The target is a UPF0033 domain-containing protein from Actinomycetota, or possibly one domain of it: MSVLDCRGQRCPLPVIALARRLPEVEVGEVVRVLADDPAAANDIPAWCRMRGQEYLGATEVDGSPAFDVRRVS

The starting binder is a nanobody (VHH) of 124 residues: DVQLVESGGGLVQPGGSLRLSCAYSGSISSIPLMDWYRQAPGKERELVAGIFRFSGYYADSTNYADSVKGRFTISRDSAKNTVYLQMNSLKPEDTAVYYCNAERYGLYTEYDYWGQGTQVTVSS

Backbone model:
């Protein structure tokens, strides 16, 4: 699991960071994005859908939203 | 709630063009992902094109199925709350019911809305 800490960043920055990181991990690996901009809850799943990657859902880490994305291609 | 109304389907000859429209209405607190899907008889529904504007971006992001790239263009007119699918160089294989779809996401929820579909028939 690769962790990408984007807390304190406004969208679109967490999506840009995700897009840059995901090709760097192996296919099947999960990237966990920490982001607290409310727009991330809409933008990250939408990004996954548009790029054909797997959105695994949201959880909380230390009181902050975390979004899990699996590289599938 | 979001309501979607499609229009613009019809019968056209191979090589022809059609423009589909999807008018959406209702209260939207976040910009939805708007997609066109199609389903031909005896086949699974497939994604054709999608359009989304990420928060903080100045332009829409789009994606297309490989089978329609270069022939179809998805676009959005925010002033009219309408998404379009311009379909050029139509082939018999494009014959299907075309559906407009809107998706919106919350932290632990997913909102999904569909139009009624519009028939596109490409035949001599």
């Amino acid at each position: 699991m690769s962790v990408l800490d984007c807390r304190g960043q406004r969208c679109p920055l967490p999506v840009i960071a995700l897009a840059r990181r995901l090709p760097e991990v192996e296919v099947g690996e999960v990237v966990r994005v920490l982001a607290d901009d409310p727009a991330a809850a809409n933008d990250i799943p939408a990004w996954c859908r548009m790029r054909g990657q797997e959105y695994l859902g949201a959880t909380e880490v230390d009181g902050s939203p975390a979004f899990d994305v699996r590289r599938v291609s | 709630d979001v309501q979607l109304v499609e229009s613009g389907g019809g019968l056209v000859q191979p090589g022809g063009s059609l423009r589909l429209s999807c008018a959406y209405s209702g209260s939207i607190s976040s910009i939805p992902l708007m997609d066109w899907y199609r389903q031909a008889p005896g086949k699974e529904r497939e994604l054709v094109a999608g359009i989304f504007r990420f928060s903080g971006y100045y332009a829409d992001s789009t994606n297309y199925a490989d089978s329609v790239k270069g022939r179809f263009t998805i676009s959005r007119d925010s002033a009219k709350n309408t998404v379009y699918l311009q379909m050029n160089s139509l082939k018999p294989e494009d014959t299907a019911v075309y559906y407009c779809n809107a998706e919106r996401y919350g932290l632990y929820t997913e909102y999904d809305y569909w139009g009624q579909g519009t028939q596109v028939t490409v035949s001599s």

Residues are numbered sequentially along each chain, without an antibody numbering scheme. All structures and effects described here are computed, and real binding may differ.

The site centres on a helical stretch of the target from Ala39 to Met50. Cys11, Pro12 and Val15 lie to one side, and strand residues including Ala58 and Phe67 to the other. The binder's CDR1 meets Asn42, Arg49 and Met50, with Asp35 forming a salt bridge to Arg49. CDR2 covers the surface from Pro12 to Met50, and CDR3 runs from Asn42 to the strands. Every substitution is made in the binder, and each mutant is compared with the baseline, the best design up to that point.

Think of tyrosine 57 to serine as a predicted upgrade to binding. In CDR2, the tyrosine rests against the target's Pro12, whereas serine only grazes it. The lost contact does not itself explain the gain, but a ring is evidently unnecessary here. This mutant becomes the baseline.

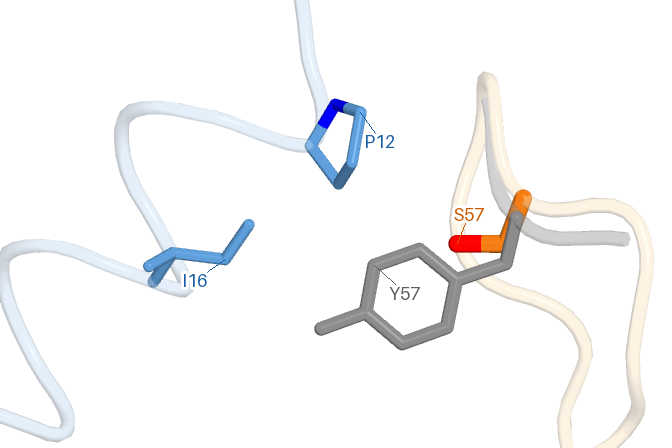
Tyrosine 57 to serine beside the target's Pro12 and Ile16, with the old side chain gray, the new one orange and target residues blue. These views use one predicted model apiece and draw its polar contacts as dashes; the description keeps to bonds found in a majority of the models.

Evaluating serine 30 to threonine with leucine 33 to tyrosine, both in CDR1, suggests much poorer binding. Thr30 gives up a faint contact with the target's Asn42. Tyr33 keeps the leucine's contacts with Arg49 and Met50 and adds Ala46. Other contacts form nearby, but the binder's Phe52 leaves Met50, and its framework Asn63 loses a hydrogen bond to the Met50 backbone. The larger ring may crowd these neighbours, although the two substitutions cannot be separated. Neither is kept.

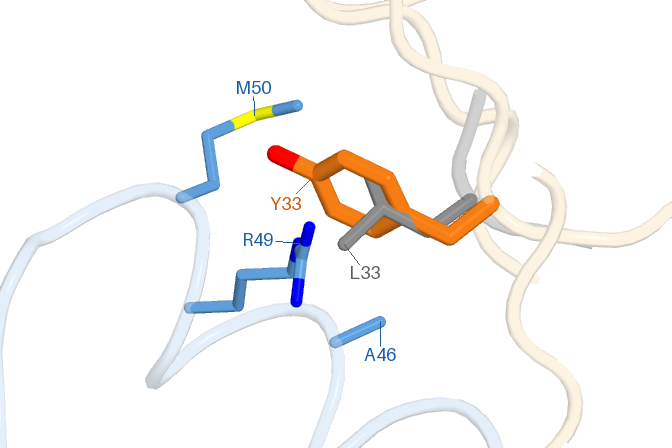
Leucine 33 to tyrosine, with the target's Ala46, Arg49 and Met50.

Serine 55 to alanine with aspartate 112 to serine appears beneficial to predicted binding. Position 55 in CDR2 hydrogen bonds to the target's Asp43 through its backbone, so alanine preserves the bond without a hydroxyl. Position 112 in CDR3 has no lasting target contact before or after. The contacts leave the gain unexplained, and both substitutions enter the baseline.

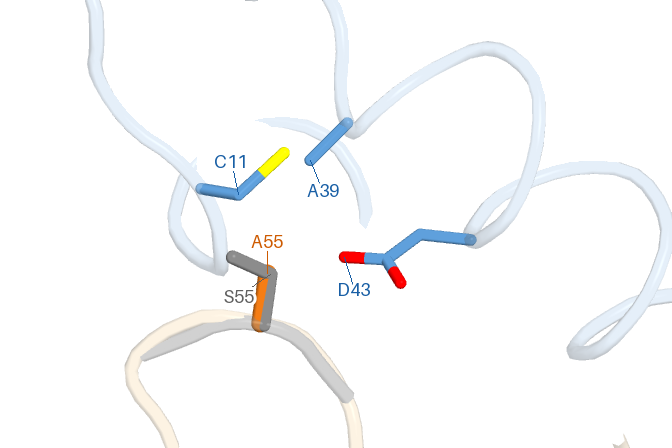
Serine 55 to alanine, with the target's Cys11, Ala39 and Asp43.

Against that baseline, isoleucine 31 to serine with phenylalanine 54 to tyrosine is computed to bind better. Ser31 in CDR1 retains the backbone hydrogen bond to the target's Asn42, and Tyr54 in CDR2 lies against Val15, Asp43 and Trp47 as phenylalanine does. Both make the surface more polar while preserving its contacts, but which one helps is unclear. The pair is carried forward.

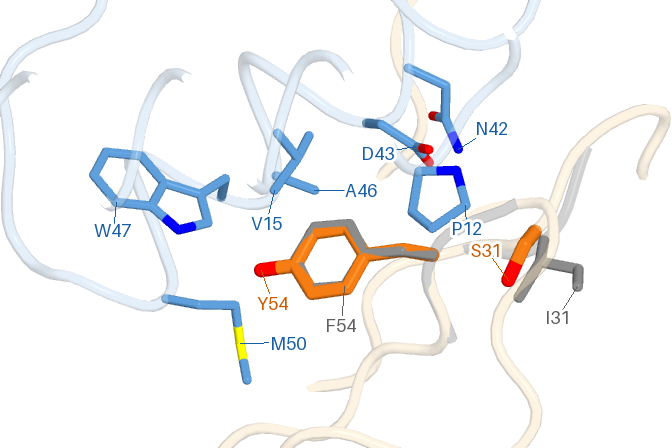
Phenylalanine 54 to tyrosine and isoleucine 31 to serine, with target residues including Val15, Asn42, Asp43 and Trp47.

With glycine 106 to tyrosine, interaction with the target is expected to be strongly disfavoured. The CDR3 glycine just brushes the target's Ala41, and tyrosine finds no stable partner. The binder also loses the Ser31 hydrogen bond to Asn42, the Tyr105 contact with Ala46 and the Leu107 contact with Ala58. Glycine can adopt backbone angles that other residues resist, and the loop may need that freedom to lie against the target. The baseline keeps it.

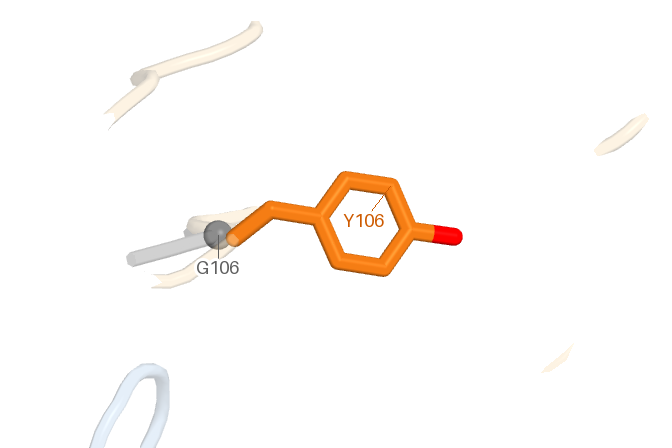
Glycine 106 to tyrosine, with no target residue near enough to be drawn.

Our model suggests that alanine 55 to tryptophan with glycine 56 to isoleucine greatly hinders recognition of the target. Trp55 reaches the target's Cys11, but the backbone hydrogen bond to Asp43 disappears. Ile56 loses the glycine's light touch on Cys11 and Pro12. The added bulk probably displaces this part of CDR2, and the pair is discarded.

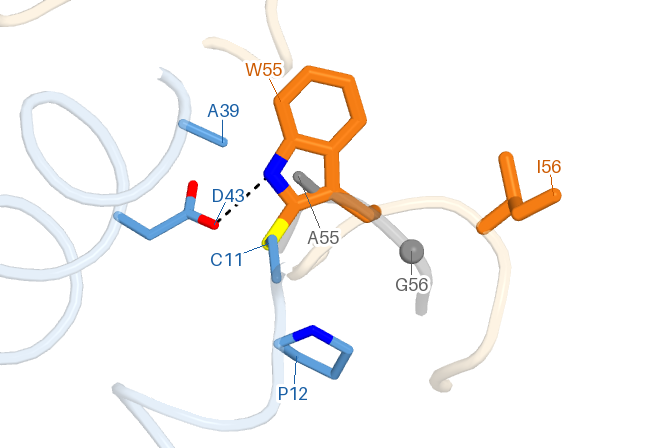
Alanine 55 to tryptophan and glycine 56 to isoleucine, with the target's Cys11, Pro12, Ala39 and Asp43.

Tyrosine 54 to leucine with serine 57 to isoleucine amounts to a predicted downgrade. Leu54 still meets the target's Val15 and Asp43 but no longer Trp47, which both aromatic residues reach. Ile57 restores close contact with Pro12, a contact already seen to be dispensable. Losing the ring against Trp47 is a plausible cause, though either substitution could contribute. The baseline stands.

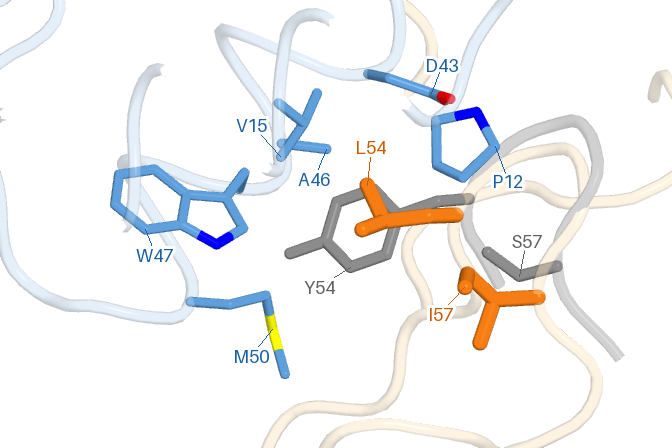
Tyrosine 54 to leucine and serine 57 to isoleucine, with target residues including Pro12, Val15, Asp43 and Trp47.

The calculation for serine 31 to arginine with tyrosine 108 to phenylalanine suggests essentially unchanged binding. Arg31 exchanges the backbone hydrogen bond to the target's Asn42 for a salt bridge with Asp43. In CDR3, Phe108 sits on Ala58 as tyrosine does. A new salt bridge need not bring a net gain, perhaps because it replaces another bond and both charges must shed water. The mutant is not adopted.

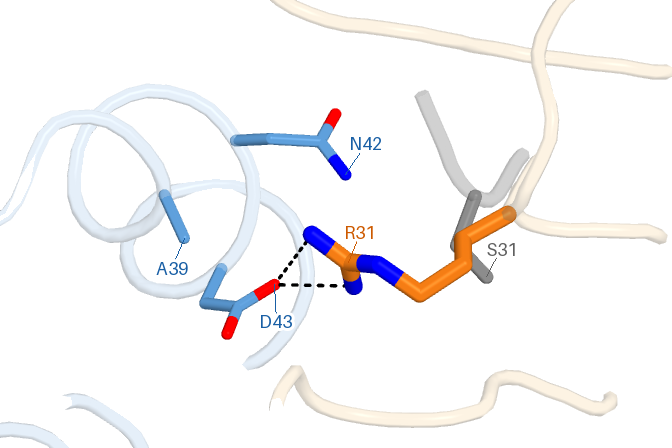
Serine 31 to arginine, with the target's Ala39, Asn42 and Asp43.

Leucine 33 to glycine with alanine 55 to glutamate appears highly detrimental to modelled binding. The mutant cannot be placed reliably on the target, so its contacts are unknown. Glycine removes the side chain that covers the target's Arg49 and Met50, while glutamate would bring a negative charge near Asp43. Either could be damaging, and neither is retained.

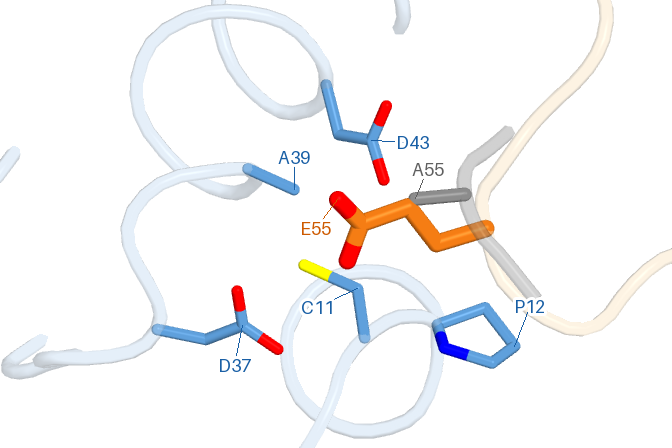
Alanine 55 to glutamate, laid onto the baseline's pose, with target residues including Cys11, Asp37 and Asp43.

Relative to the baseline, glycine 56 to tryptophan with tyrosine 105 to leucine is predicted to bind far worse. Trp56 presses on the target's Cys11 and Pro12. In CDR3, Tyr105 spans Asn42, Pro45 and Ala46 and makes a backbone hydrogen bond to Asn42, but leucine keeps only Pro45. The binder's Phe52 picks up Asn42, while Leu33 loses Met50, Tyr54 loses Val15 and Leu107 loses Ala58. Losses across all three loops suggest that the whole binder sits differently. The baseline is unchanged.

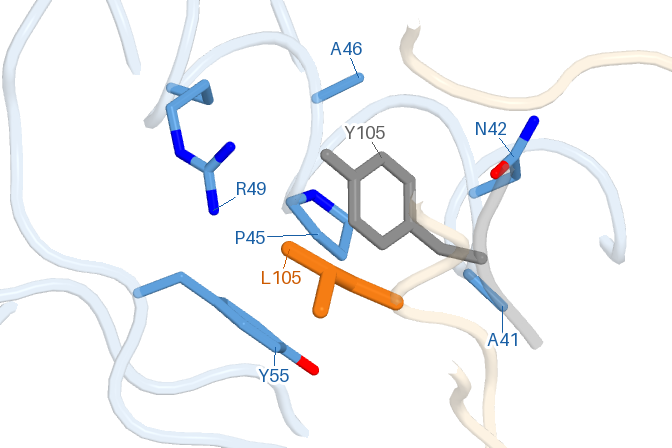
Tyrosine 105 to leucine, with target residues including Asn42, Pro45 and Ala46.

With leucine 107 to lysine, binding is expected to be disfavoured. This CDR3 leucine nestles against the target's Ala58 and Phe67, whereas lysine only skims Ala41, Ala58, Thr59 and Glu60. The likely cost is lost hydrophobic packing, which a positive charge near Glu60 does not repay. Leucine stays.

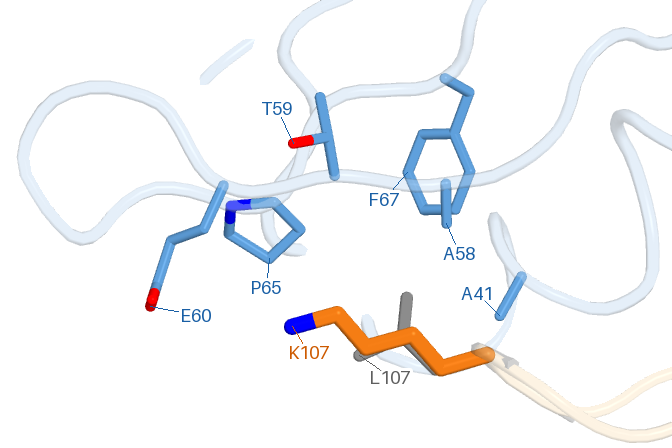
Leucine 107 to lysine, with target residues including Ala58, Glu60 and Phe67.

The model indicates that glycine 56 to methionine with tyrosine 105 to asparagine severely hinders recognition. Met56 contacts the target's Cys11. Asn105 keeps the backbone hydrogen bond to Asn42 and the contact with Pro45, but no longer lies against Asn42 and Ala46. The binder's Phe52 and Arg104 gain contact with Asn42, while Leu107 and Tyr108 both leave Ala58. Preserving the hydrogen bond is not enough to rescue this pair, which is set aside.

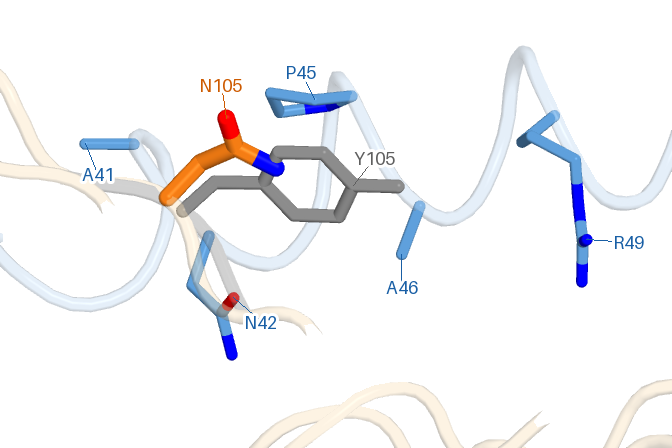
Tyrosine 105 to asparagine, with target residues including Asn42, Pro45 and Ala46.

Think of tyrosine 54 to arginine with glycine 106 to phenylalanine as a large predicted downgrade. No dependable binding pose emerges. Arginine would put a charge against the target's nonpolar Val15 and Trp47, and phenylalanine puts a ring where tyrosine has already fared badly. Their separate effects are unknown, and the baseline stands.

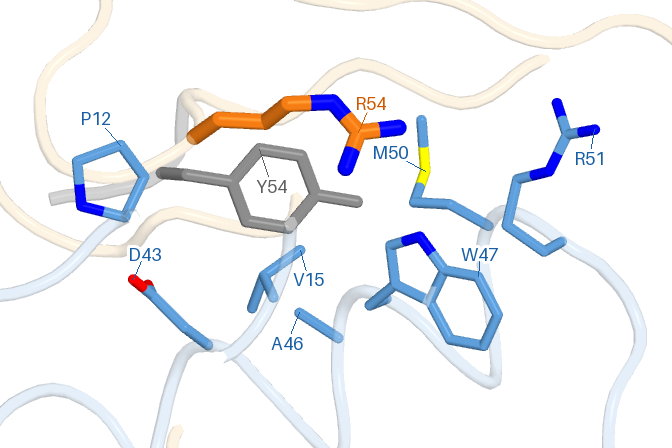
Tyrosine 54 to arginine, laid onto the baseline's pose, with target residues including Val15, Asp43, Trp47 and Arg51.

Modelling glycine 56 to isoleucine alone suggests much poorer binding. The glycine lies lightly against the target's Cys11 and Pro12, and with isoleucine the binder's placement becomes uncertain. CDR2 probably needs either the compactness or the backbone freedom of glycine. This fits every earlier mutant at position 56, and warns against blaming their accompanying substitutions. Glycine remains.

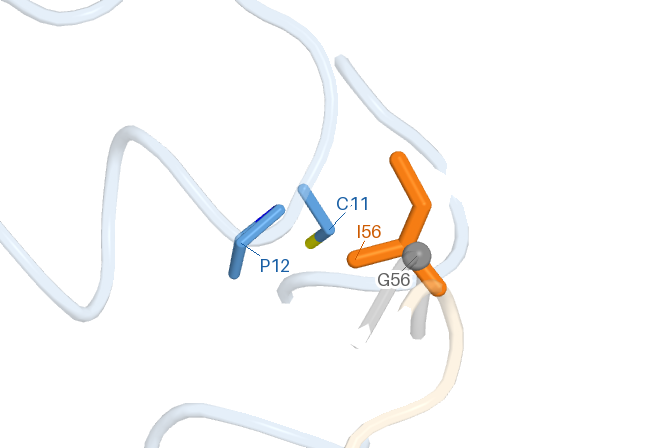
Glycine 56 to isoleucine, with the target's Cys11 and Pro12.

Leucine 33 to phenylalanine with tyrosine 108 to asparagine appears detrimental to predicted binding. Like tyrosine before it, Phe33 adds the target's Ala46 to Arg49 and Met50, and the binder's Phe52 again loses Met50. Asn108 leaves Ala58, as does its neighbour Leu107. Crowding at 33 and the missing ring at 108 are both plausible causes. Neither substitution is kept.

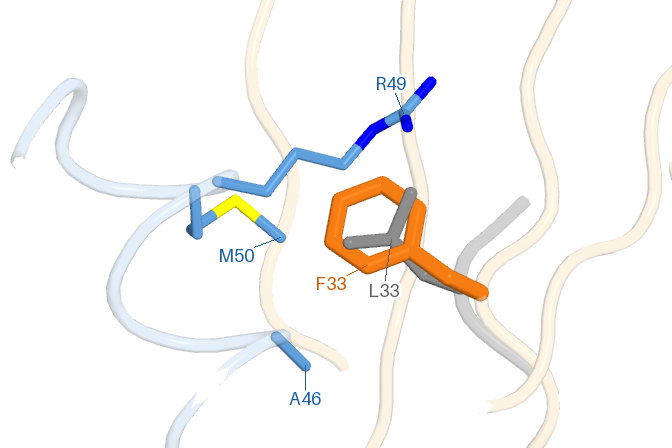
Leucine 33 to phenylalanine, with the target's Ala46, Arg49 and Met50.

Compared with the baseline, tyrosine 105 to isoleucine with glycine 106 to alanine is computed to bind far worse. Ile105 retains only the target's Pro45, losing Ala46 and Asn42 along with the hydrogen bond. Ala106 loses the glycine's slight contact with Ala41. Even a methyl group may disturb this loop, but the missing tyrosine ring could equally be responsible. The baseline is retained.

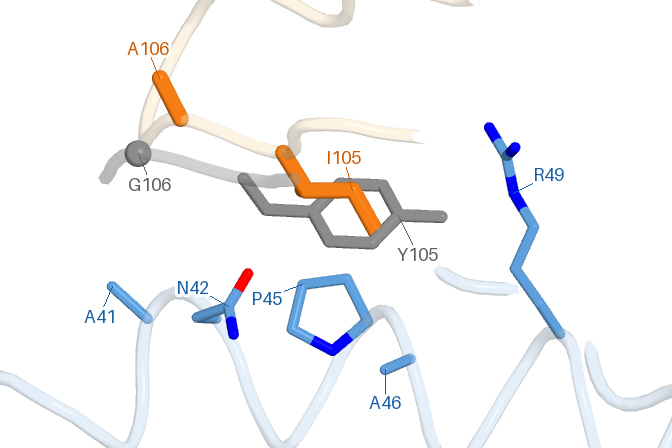
Tyrosine 105 to isoleucine and glycine 106 to alanine, with target residues including Ala41, Asn42, Pro45 and Ala46.

The best design overall combines isoleucine 31 to serine, phenylalanine 54 to tyrosine, serine 55 to alanine, tyrosine 57 to serine and aspartate 112 to serine. It is predicted to bind far better than the starting nanobody, with a confidently modelled interface.

Its sequence is: DVQLVESGGGLVQPGGSLRLSCAYSGSISSSPLMDWYRQAPGKERELVAGIFRYAGSYADSTNYADSVKGRFTISRDSAKNTVYLQMNSLKPEDTAVYYCNAERYGLYTEYSYWGQGTQVTVSS

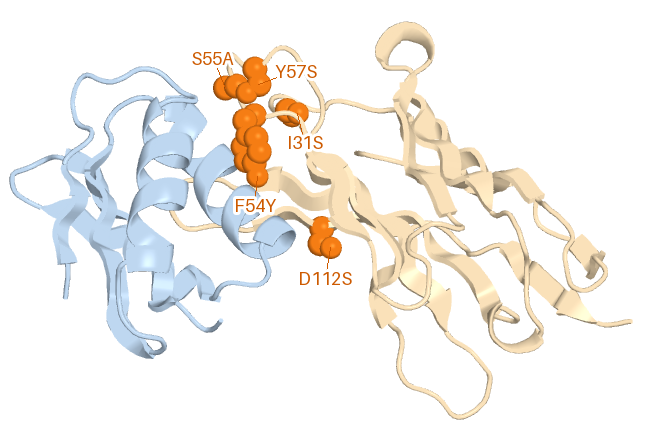
The whole final complex, with the target pale blue, the binder pale orange and the side chains that differ from the start as orange spheres.

For this target, the predictions favor a binder that fits closely along the central helix with nonpolar side chains and a few polar anchors. The binder's Leu33 and Phe52 share the target's Met50, Asp35 pairs with Arg49, and Asn63 bonds to the Met50 backbone, although Asp35, Phe52 and Asn63 are never varied. Positions 31 and 55 bond to the target's Asn42 and Asp43 through their backbones, and small side chains suffice there and at 57. Leucine suits position 107, against Ala58 and Phe67. Aromatic rings seem preferred at 54 against Val15 and Trp47, at 105 across Asn42, Pro45 and Ala46, and at 108 on Ala58, though this evidence comes from paired substitutions.

The clearest changes to avoid are replacing Gly56 or Gly106 and putting lysine in place of Leu107. Less certainly, the predictions disfavor a ring or glycine at 33, a positive charge at 54, and bulk or negative charge at 55. An added contact is a poor guide on its own, since it can come at the expense of its neighbours.